# Shaping a minibinder for ribosomal protein uL24

A single phenylalanine, the only one in the target chain, sits on a strand in a site rich in lysine and arginine. The target is the large ribosomal subunit protein uL24 from Cyanobacteriota, and its partner here is a 65-residue minibinder. Every structure and every verdict on binding below is a computational prediction, not a measurement.

Target sequence: MAGRKSSTPTRHKMHVKTGDTVQVISGRDKGKVGEVIKTLPKSSKVVVKDVNIRTKHVKPQQEGESGQIQTFEAPIHSSNVMHYSEKEKVASRIGYQLTEDGRKVRVLKKTGEVID

Starting binder: QEVDFHDLSADDLEDFFDAYERYLARNGLSEYDDFSFEFISENGYLFKVEVEDGKEMMYAYRLPQ

Predicted structure:
């Protein structure tokens, strides 16, 4: 039995890609719609614009000045999002169809909209 | 040099948050505890998290080559 060799990465295949429009379907940000900025395949997480905002506070160099607040989007698990059609204003699962040149493209099942 | 989180690679960002979340879970910590956490990524970034008085502050730095 030759079970010791493995070169398979621990990266998971993602159902969402950078640039996809998604809606958060669970958690503290449920209902928010945003664009996927980045995918994190090792943990099956995504970073979505304006979702899961964390605060970095930077004190000014000079006393009496306002502190500086920087924010950024922290990752959420991809199971918490679903693709969203801005046109039809609905969340939808994806399916696939073949193009005329034989490529497989993603479509929103609920609207028929091609997202590739 | 301090770096912007938006400029980090997916791998660095992922490794940092995974390590931080595991640290929090292992120690039963929340934003209401005072603590600090440090993590050095494979690509030479130092991440720091400091939580004090209910405020979480995150930093990232490029380590010297």
């Amino acid at each position: 039995m030759a079970g010791r060799k493995s070169s398979t990465p621990t990266r998971h295949k993602m159902h969402v890609k950078t640039g996809d429009t998604v809606q958060v379907i669970s958690g503290r940000d449920k209902g928010k719609v945003g664009e996927v900025i980045k995918t994190l395949p090792k943990s099956s997480k995504v970073v979505v614009k304006d979702v899961n905002i964390r605060t970095k506070h930077v004190k000014p160099q000079q006393e009496g000045e306002s502190g500086q607040i920087q924010t950024f989007e922290a990752p959420i698990h991809s199971s918490n999002v679903m693709h969203y059609s801005e046109k039809e204003k609905v969340a939808s699962r994806i399916g696939y169809q073949l193009t005329e040149d034989g490529r497989k493209v993603r479509v929103l099942k609920k609207t028929g909209e091609v997202i590739d | 040099q301090e770096v912007d989180f938006h400029d980090l690679s997916a791998d660095d960002l992922e490794d940092f948050f995974d390590a931080y979340e595991r640290y929090l879970a292992r120690n039963g910590l929340s934003e209401y505890d005072d603590f600090s956490f440090e993590f050095i990524s494979e690509n030479g970034y130092l991440f720091k998290v400091e939580v004090e008085d209910g405020k979480e502050m995150m930093y990232a730095y490029r380590l010297p080559q």

Each step makes one or more substitutions in the incumbent, the best design so far, and is judged against it. Substituted residues always belong to the binder, and the residues they touch belong to the target.

## Step 1

Problem: Binder His6, in a loop, only grazes target Thr71, Phe72 and Glu73, while Met57, on the third strand, rests against target His57. What do H6R and M57V do together?

Solution: The design is predicted to bind far more tightly and becomes the incumbent. Val57 touches target Ile69 as well as His57, and binder Glu2 gains a hydrogen bond to His57. Arg6 lies near target Lys56, a like charge, which hardly explains a gain. Neither substitution can be credited alone.

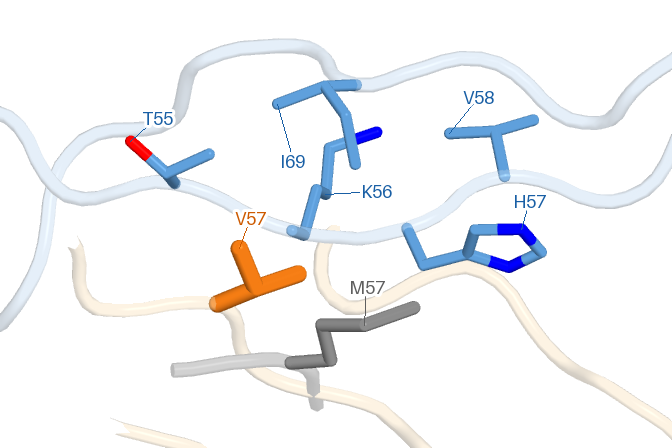
M57V beside target Thr55, Lys56, His57, Val58 and Ile69, with the old side chain gray, the new one orange and target residues blue. Dashes in these pictures mark polar contacts in a single prediction; some don't hold up in repeat predictions, and the text doesn't count them.

## Step 2

Problem: Glu14, on the binder's first helix, packs against target Leu40, Lys42 and Ser43, and hydrogen-bonds to Ser43 and to the backbone of Lys42 and Ser43. How does E14W fare?

Solution: It ranks worse and is dropped. Trp14 still touches Lys42 and bonds to Ser43, but the backbone hydrogen bonds and the Leu40 contact disappear. A carboxylate can accept several hydrogen bonds from a loop, which an indole ring cannot.

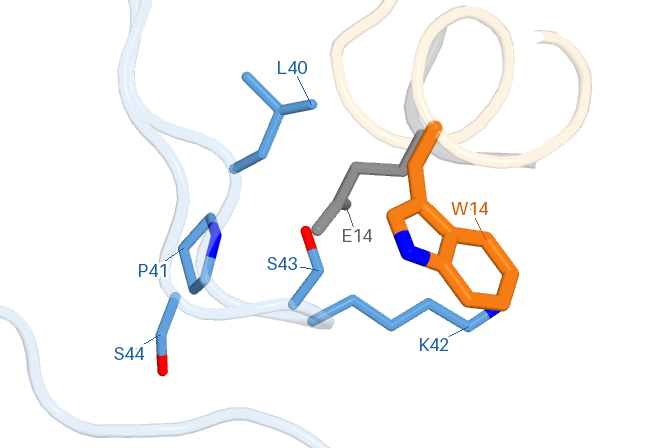
E14W with target Leu40, Pro41, Lys42, Ser43 and Ser44.

## Step 3

Problem: Binder Glu56, on the third strand, forms a salt bridge with target Arg54. What follows from E56A?

Solution: Predicted binding is essentially unchanged, so the incumbent stays. Ala56 merely brushes target Thr55, while binder Glu31 picks up salt bridges with Arg54 and Arg28. The original bridge seems dispensable, perhaps because another acid can stand in.

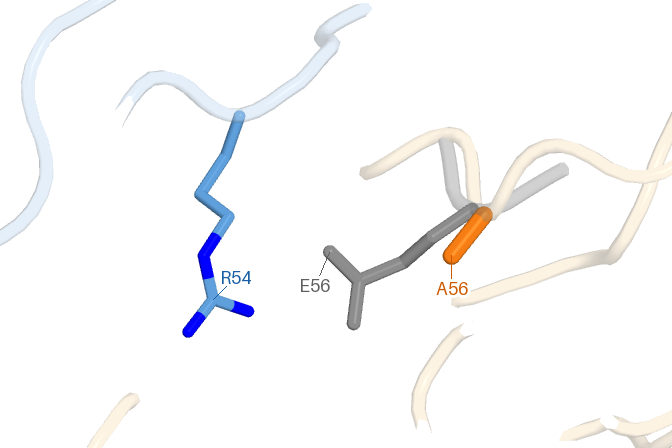
E56A with target Arg54.

## Step 4

Problem: With Glu14 holding the target's Lys42–Ser43 loop and Glu56 paired with Arg54, what happens under E14N and E56F?

Solution: The pair is predicted to impair binding and is not kept. The binder adopts a different pose, in which Asn14 has no lasting contact and Phe56 lies against target Lys104. Losing the hold on the loop may contribute, but the two effects cannot be separated.

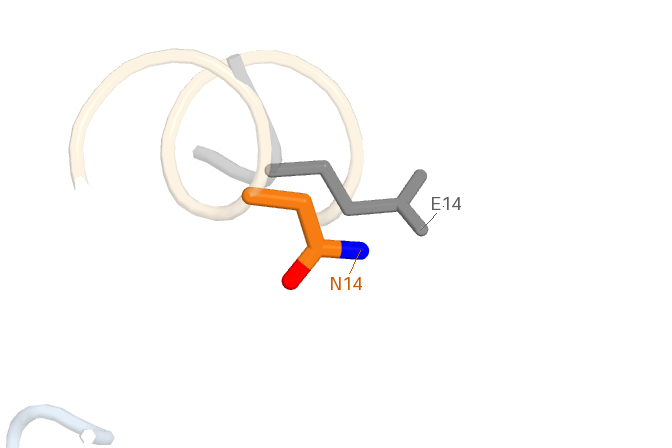
E14N, with the old binder laid onto the new pose and no target residue near enough to draw.

## Step 5

Problem: Val51, on the binder's second strand, has no steady contact with the target. What does V51S do?

Solution: This design ranks better and takes over as incumbent. Ser51 makes no steady contact either, but target Arg28 gains a salt bridge from binder Glu31 and a hydrogen bond from binder Tyr32. Any effect is presumably indirect, and the contacts do not show how it arises.

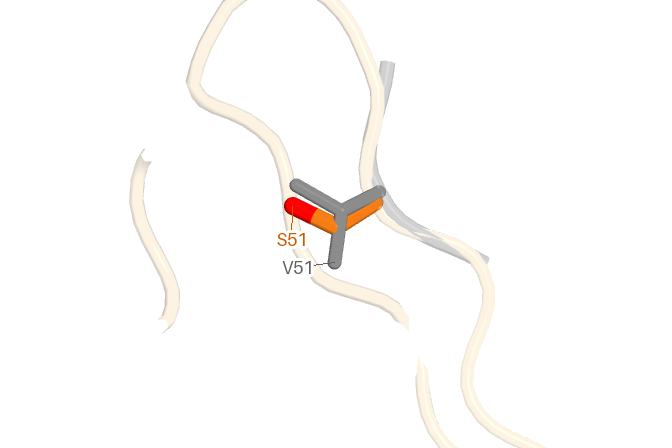
V51S, with no target residue near enough to draw.

## Step 6

Problem: Binder Phe5, in the opening loop, packs against target Lys56 and Phe72. On the helix, Asp18 skims target Ser43 and Glu21 forms a salt bridge with Lys45. What comes of F5Y, D18P and E21T?

Solution: The variant ranks far worse and is discarded, and the model cannot place it on the target with confidence. Proline tends to disrupt helices, threonine cannot form a salt bridge, and tyrosine adds a polar group to a greasy contact. Any of these could be responsible.

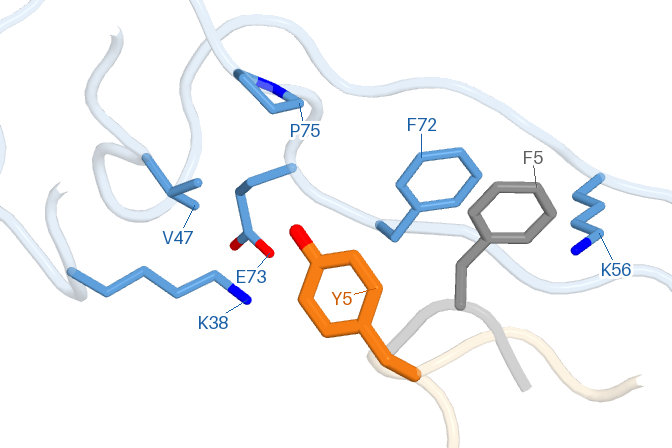
F5Y with target Lys38, Val47, Lys56, Phe72, Glu73 and Pro75.

## Step 7

Problem: Binder Glu2, in the opening loop, hydrogen-bonds to target His57 and touches Lys59. Met58, on the third strand, packs against target Arg54 and Phe72 and pairs its backbone with Thr55 and His57. What is the effect of E2D and M58F?

Solution: Together they are predicted to improve binding, and both enter the incumbent. Asp2 forms a salt bridge with target Lys56, touches Val58 and bonds to the backbone of Lys59. Phe58 retains the methionine's contacts and adds packing against Thr55. Binder Arg6 also no longer lies close to Lys56. Better charge pairing and a broad ring beside Phe72 may both help.

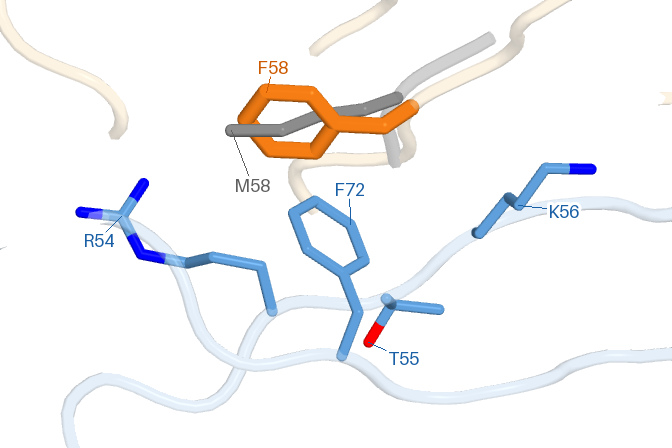
M58F with target Arg54, Thr55, Lys56 and Phe72.

## Step 8

Problem: Phe39, on the binder's first strand, makes no lasting contact with the target. Does F39Y alter the picture?

Solution: The ranking holds about level, and the incumbent remains. Tyr39 also stays out of the interface, so its hydroxyl appears to offer the target nothing.

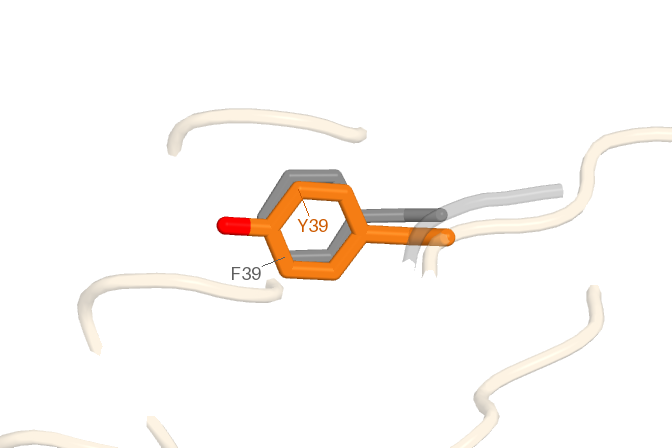
F39Y, with no target residue close enough to show.

## Step 9

Problem: Binder Phe5 and Phe58 both pack against target Phe72, with Phe5 also touching Lys56 and Phe58 touching Arg54 and Thr55. How do F5S and F58L fare?

Solution: The design is predicted to bind far more weakly and is set aside. No reliable pose emerges. Shrinking both side chains probably strips hydrophobic cover from Phe72, though the share of each is unknown.

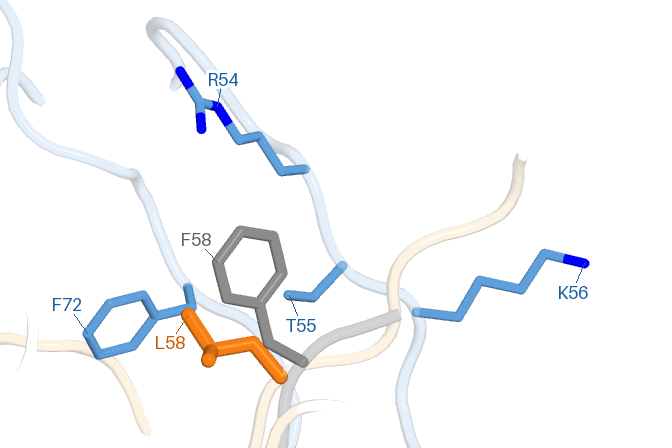
F58L with target Arg54, Thr55, Lys56 and Phe72.

## Step 10

Problem: Binder Asp12 and Asp18, on the helix, and Lys48, on the second strand, all lack steady target contacts in the incumbent. What do D12E, D18I and K48E bring?

Solution: The trio ranks better and is carried forward. Glu12 remains out of contact, Ile18 packs against target Ser43, and Glu48 forms a salt bridge with Lys59. Elsewhere, binder Arg6 gains a backbone hydrogen bond to target Lys38, and binder Asp15 replaces Asp11 as the partner of Lys42. Swapping a base for an acid plausibly suits this positive surface, but no substitution is tested alone.

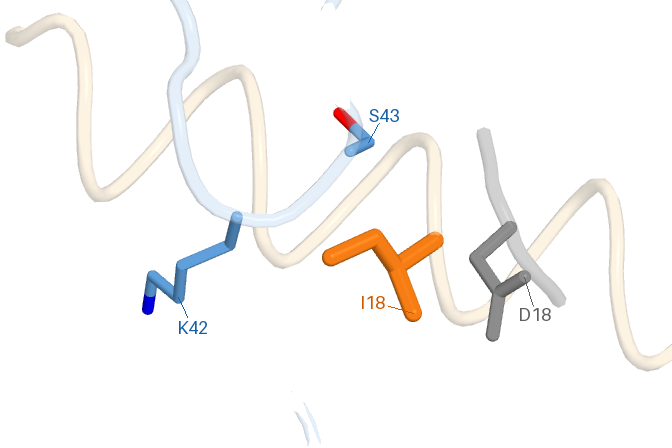
D18I with target Lys42 and Ser43.

## Step 11

Problem: Glu52, on the binder's second strand, has no steady partner on the target. What does the charge reversal E52K do?

Solution: Predicted binding hardly moves, and the substitution is not adopted. Lys52 finds no partner either, suggesting that charge matters little at this position.

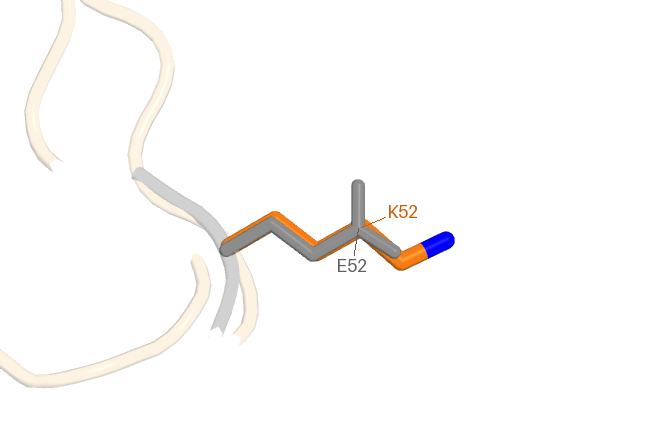
E52K, with no target residue within drawing range.

## Step 12

Problem: Ala60, on the binder's third strand, makes only glancing contact with target Lys56. What results from A60N?

Solution: A large loss of binding is predicted, so alanine stays. Asn60 makes no steady contact. Binder Phe58 loses its packing against target Arg54 and its backbone bond with Thr55, and Arg6 loses its bond to Lys38. The larger, polar side chain, which is less suited to strands, may disturb the pairing between the two proteins.

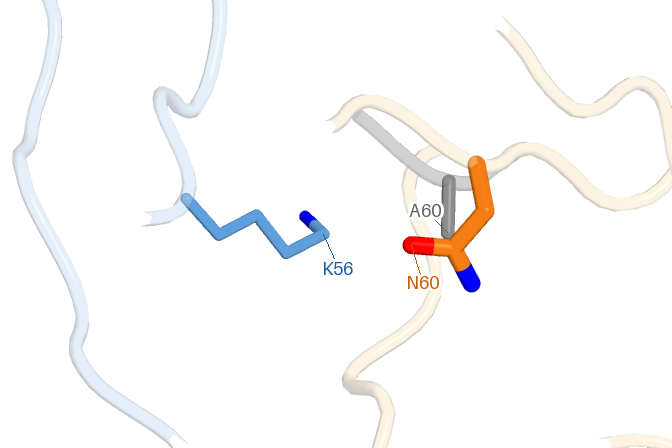
A60N with target Lys56.

## Step 13

Problem: Binder Asp2 forms a salt bridge with target Lys56 and rests against Val58. How does D2N compare?

Solution: It is predicted to bind more weakly, and the incumbent stands. Asn2 keeps the Val58 contact but offers Lys56 only a neutral hydrogen bond. Since the two side chains are nearly the same shape, the charge is the likely difference.

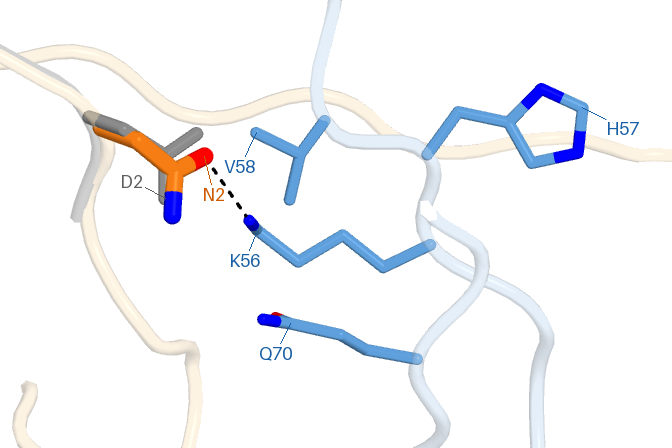
D2N with target Lys56, His57, Val58 and Gln70.

## Step 14

Problem: Binder Arg6 now packs against target Phe72, forms a salt bridge with Glu73 and bonds through its backbone to Lys38, while lying near the like-charged Lys49. Binder Tyr59, on the third strand, packs against target His57 and Lys59. What about R6T with Y59N?

Solution: The combination ranks worse and is left behind. Thr6 keeps only the backbone bond, and Asn59 trades packing for a hydrogen bond to the backbone of His57. Both shorter side chains give up contacts, so either may account for the decline.

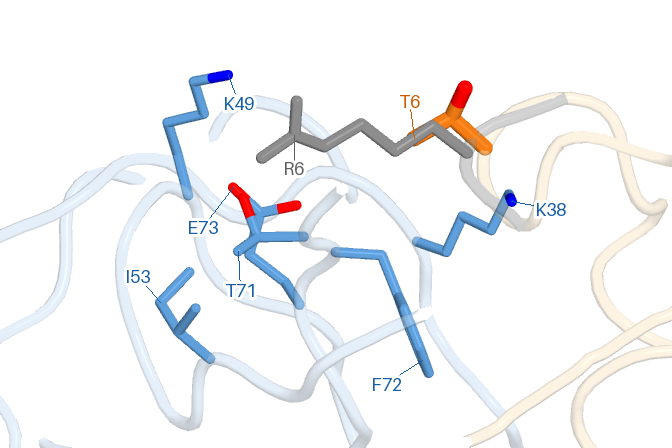
R6T with target Lys38, Lys49, Ile53, Thr71, Phe72 and Glu73.

## Step 15

Problem: Binder Phe5 lies against target Lys56 and Phe72. What happens with F5L alone?

Solution: The two designs rank about equally, and Phe5 is retained. Leu5 touches the same two residues, so a sizeable hydrophobic side chain seems sufficient here, aromatic or not.

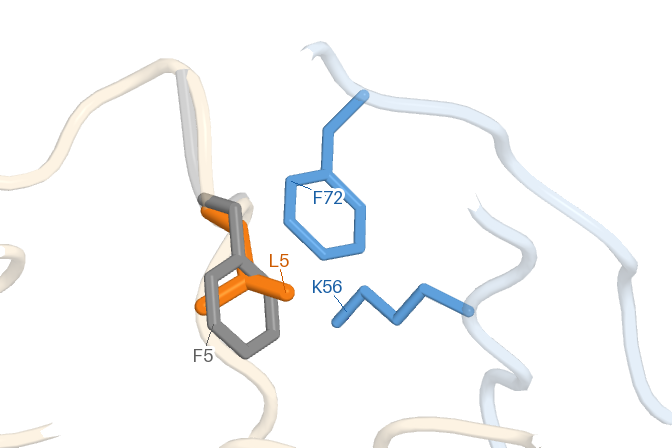
F5L with target Lys56 and Phe72.

## Step 16

Problem: Binder Arg6 reaches target Lys38, Phe72 and Glu73 and sits close to Lys49. What does R6F do by itself?

Solution: It is predicted to impair binding severely and is rejected. Phe6 packs against Phe72 and Glu73, but the salt bridge and the backbone bond to Lys38 are gone. Binder Asp2, Val3 and Phe5 also lose their contacts with target Lys56, although Asp4 and Val57 gain some. Arginine probably helps position the whole loop by pairing with Glu73 while lying along Phe72.

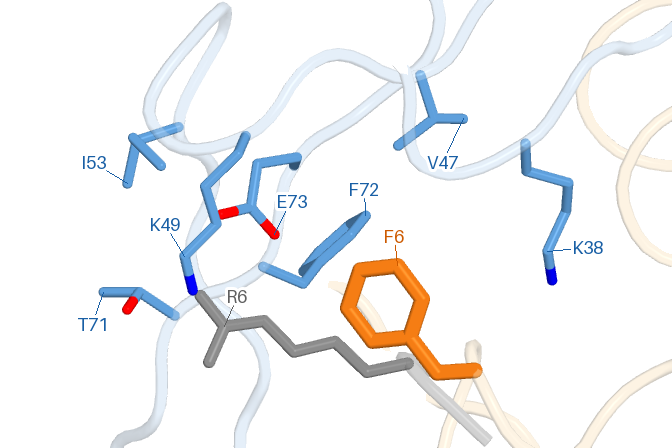
R6F with target Lys38, Val47, Lys49, Ile53, Thr71, Phe72 and Glu73.

## Step 17

Problem: Binder Arg6 pairs with target Glu73, and binder Glu56 with target Arg54. How does R6F fare alongside E56M?

Solution: This variant ranks far worse, leaving the incumbent in place. Phe6 touches target Ile37 and keeps the backbone bond to Lys38, but leaves Phe72 and Glu73. Met56 packs against Arg54, which gains binder Glu31 as a partner. R6F alone is costly enough to explain the result, and every replacement of Arg6 so far loses the Glu73 bridge.

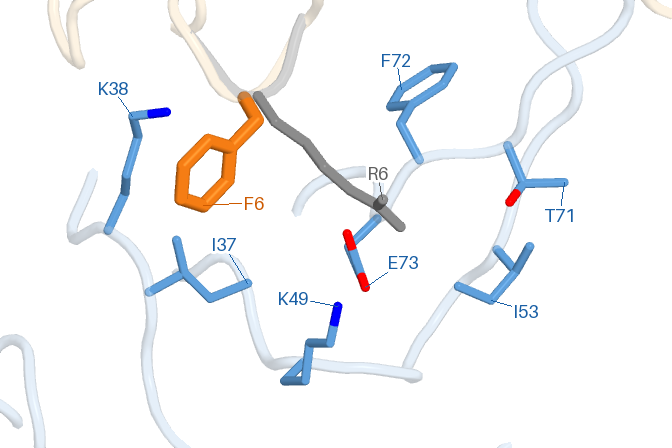
R6F with target Ile37, Lys38, Lys49, Ile53, Thr71, Phe72 and Glu73.

## Step 18

Problem: On the helix, binder Asp11 forms a salt bridge with target Arg11, and Glu14 hydrogen-bonds to the target's Lys42–Ser43 loop. What do D11E and E14Q change?

Solution: Much weaker binding is predicted, and neither is kept. Glu11 has no steady contact, and Gln14 packs against Leu40 and Lys42 without the hydrogen bonds. Binder Arg6 also loses its bond to Lys38. The result fits a preference for glutamate at position 14, though D11E may share the blame.

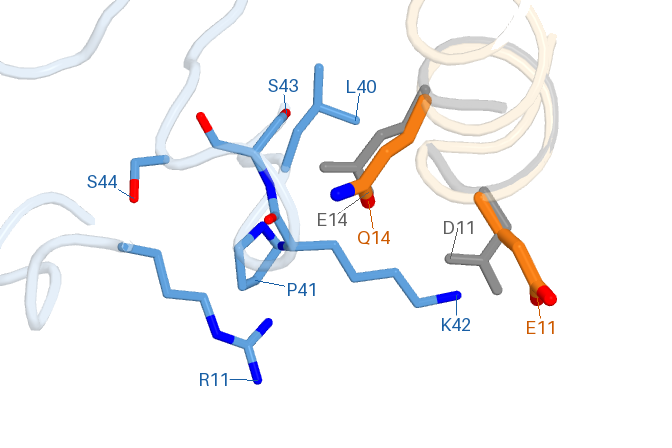
E14Q and D11E with target Arg11, Leu40, Pro41, Lys42, Ser43 and Ser44.

## What the target wants

The best design is the incumbent from step 10, carrying E2D, H6R, D12E, D18I, K48E, V51S, M57V and M58F. It ranks far better than the starting binder, and its interface is predicted with confidence.

Final binder: QDVDFRDLSADELEDFFIAYERYLARNGLSEYDDFSFEFISENGYLFEVESEDGKEVFYAYRLPQ

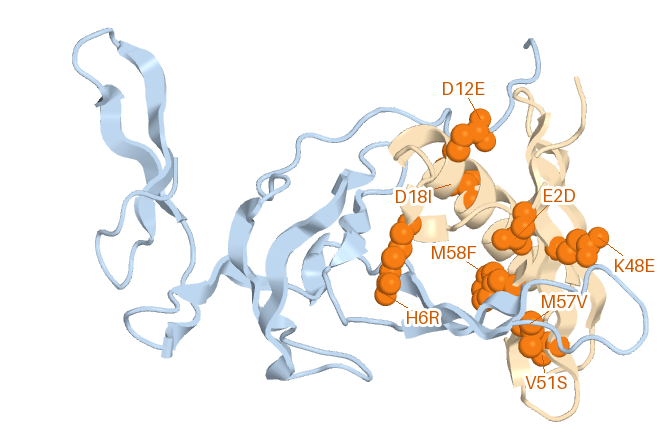
The final complex, with the target pale blue, the binder pale orange and side chains that differ from the start as orange spheres.

The predictions favor hydrophobic cover for target Phe72, supplied by binder Phe5, Phe17 and Phe58. Leucine serves about as well at position 5. They also favor a third strand whose backbone pairs with target Thr55 and His57 through position 58, with Val57 and Tyr59 packing alongside and a small alanine at 60.

Among charged residues, the clearest predicted preferences are binder Asp2 against target Lys56, binder Glu14 against the Lys42–Ser43 loop, and binder Arg6 between Phe72 and Glu73. Binder acids at 11, 15, 21, 31 and 48 meet other basic target residues, though none is tested alone. The acid at 56 appears optional, and the substitutions tried at 39 and 52 make little difference.

The predictions argue against neutralizing position 2, replacing the glutamate at 14 or the arginine at 6, putting asparagine at 60, and shrinking positions 5 and 58 together. Proline in the helix is also suspect, although it is tried only in combination.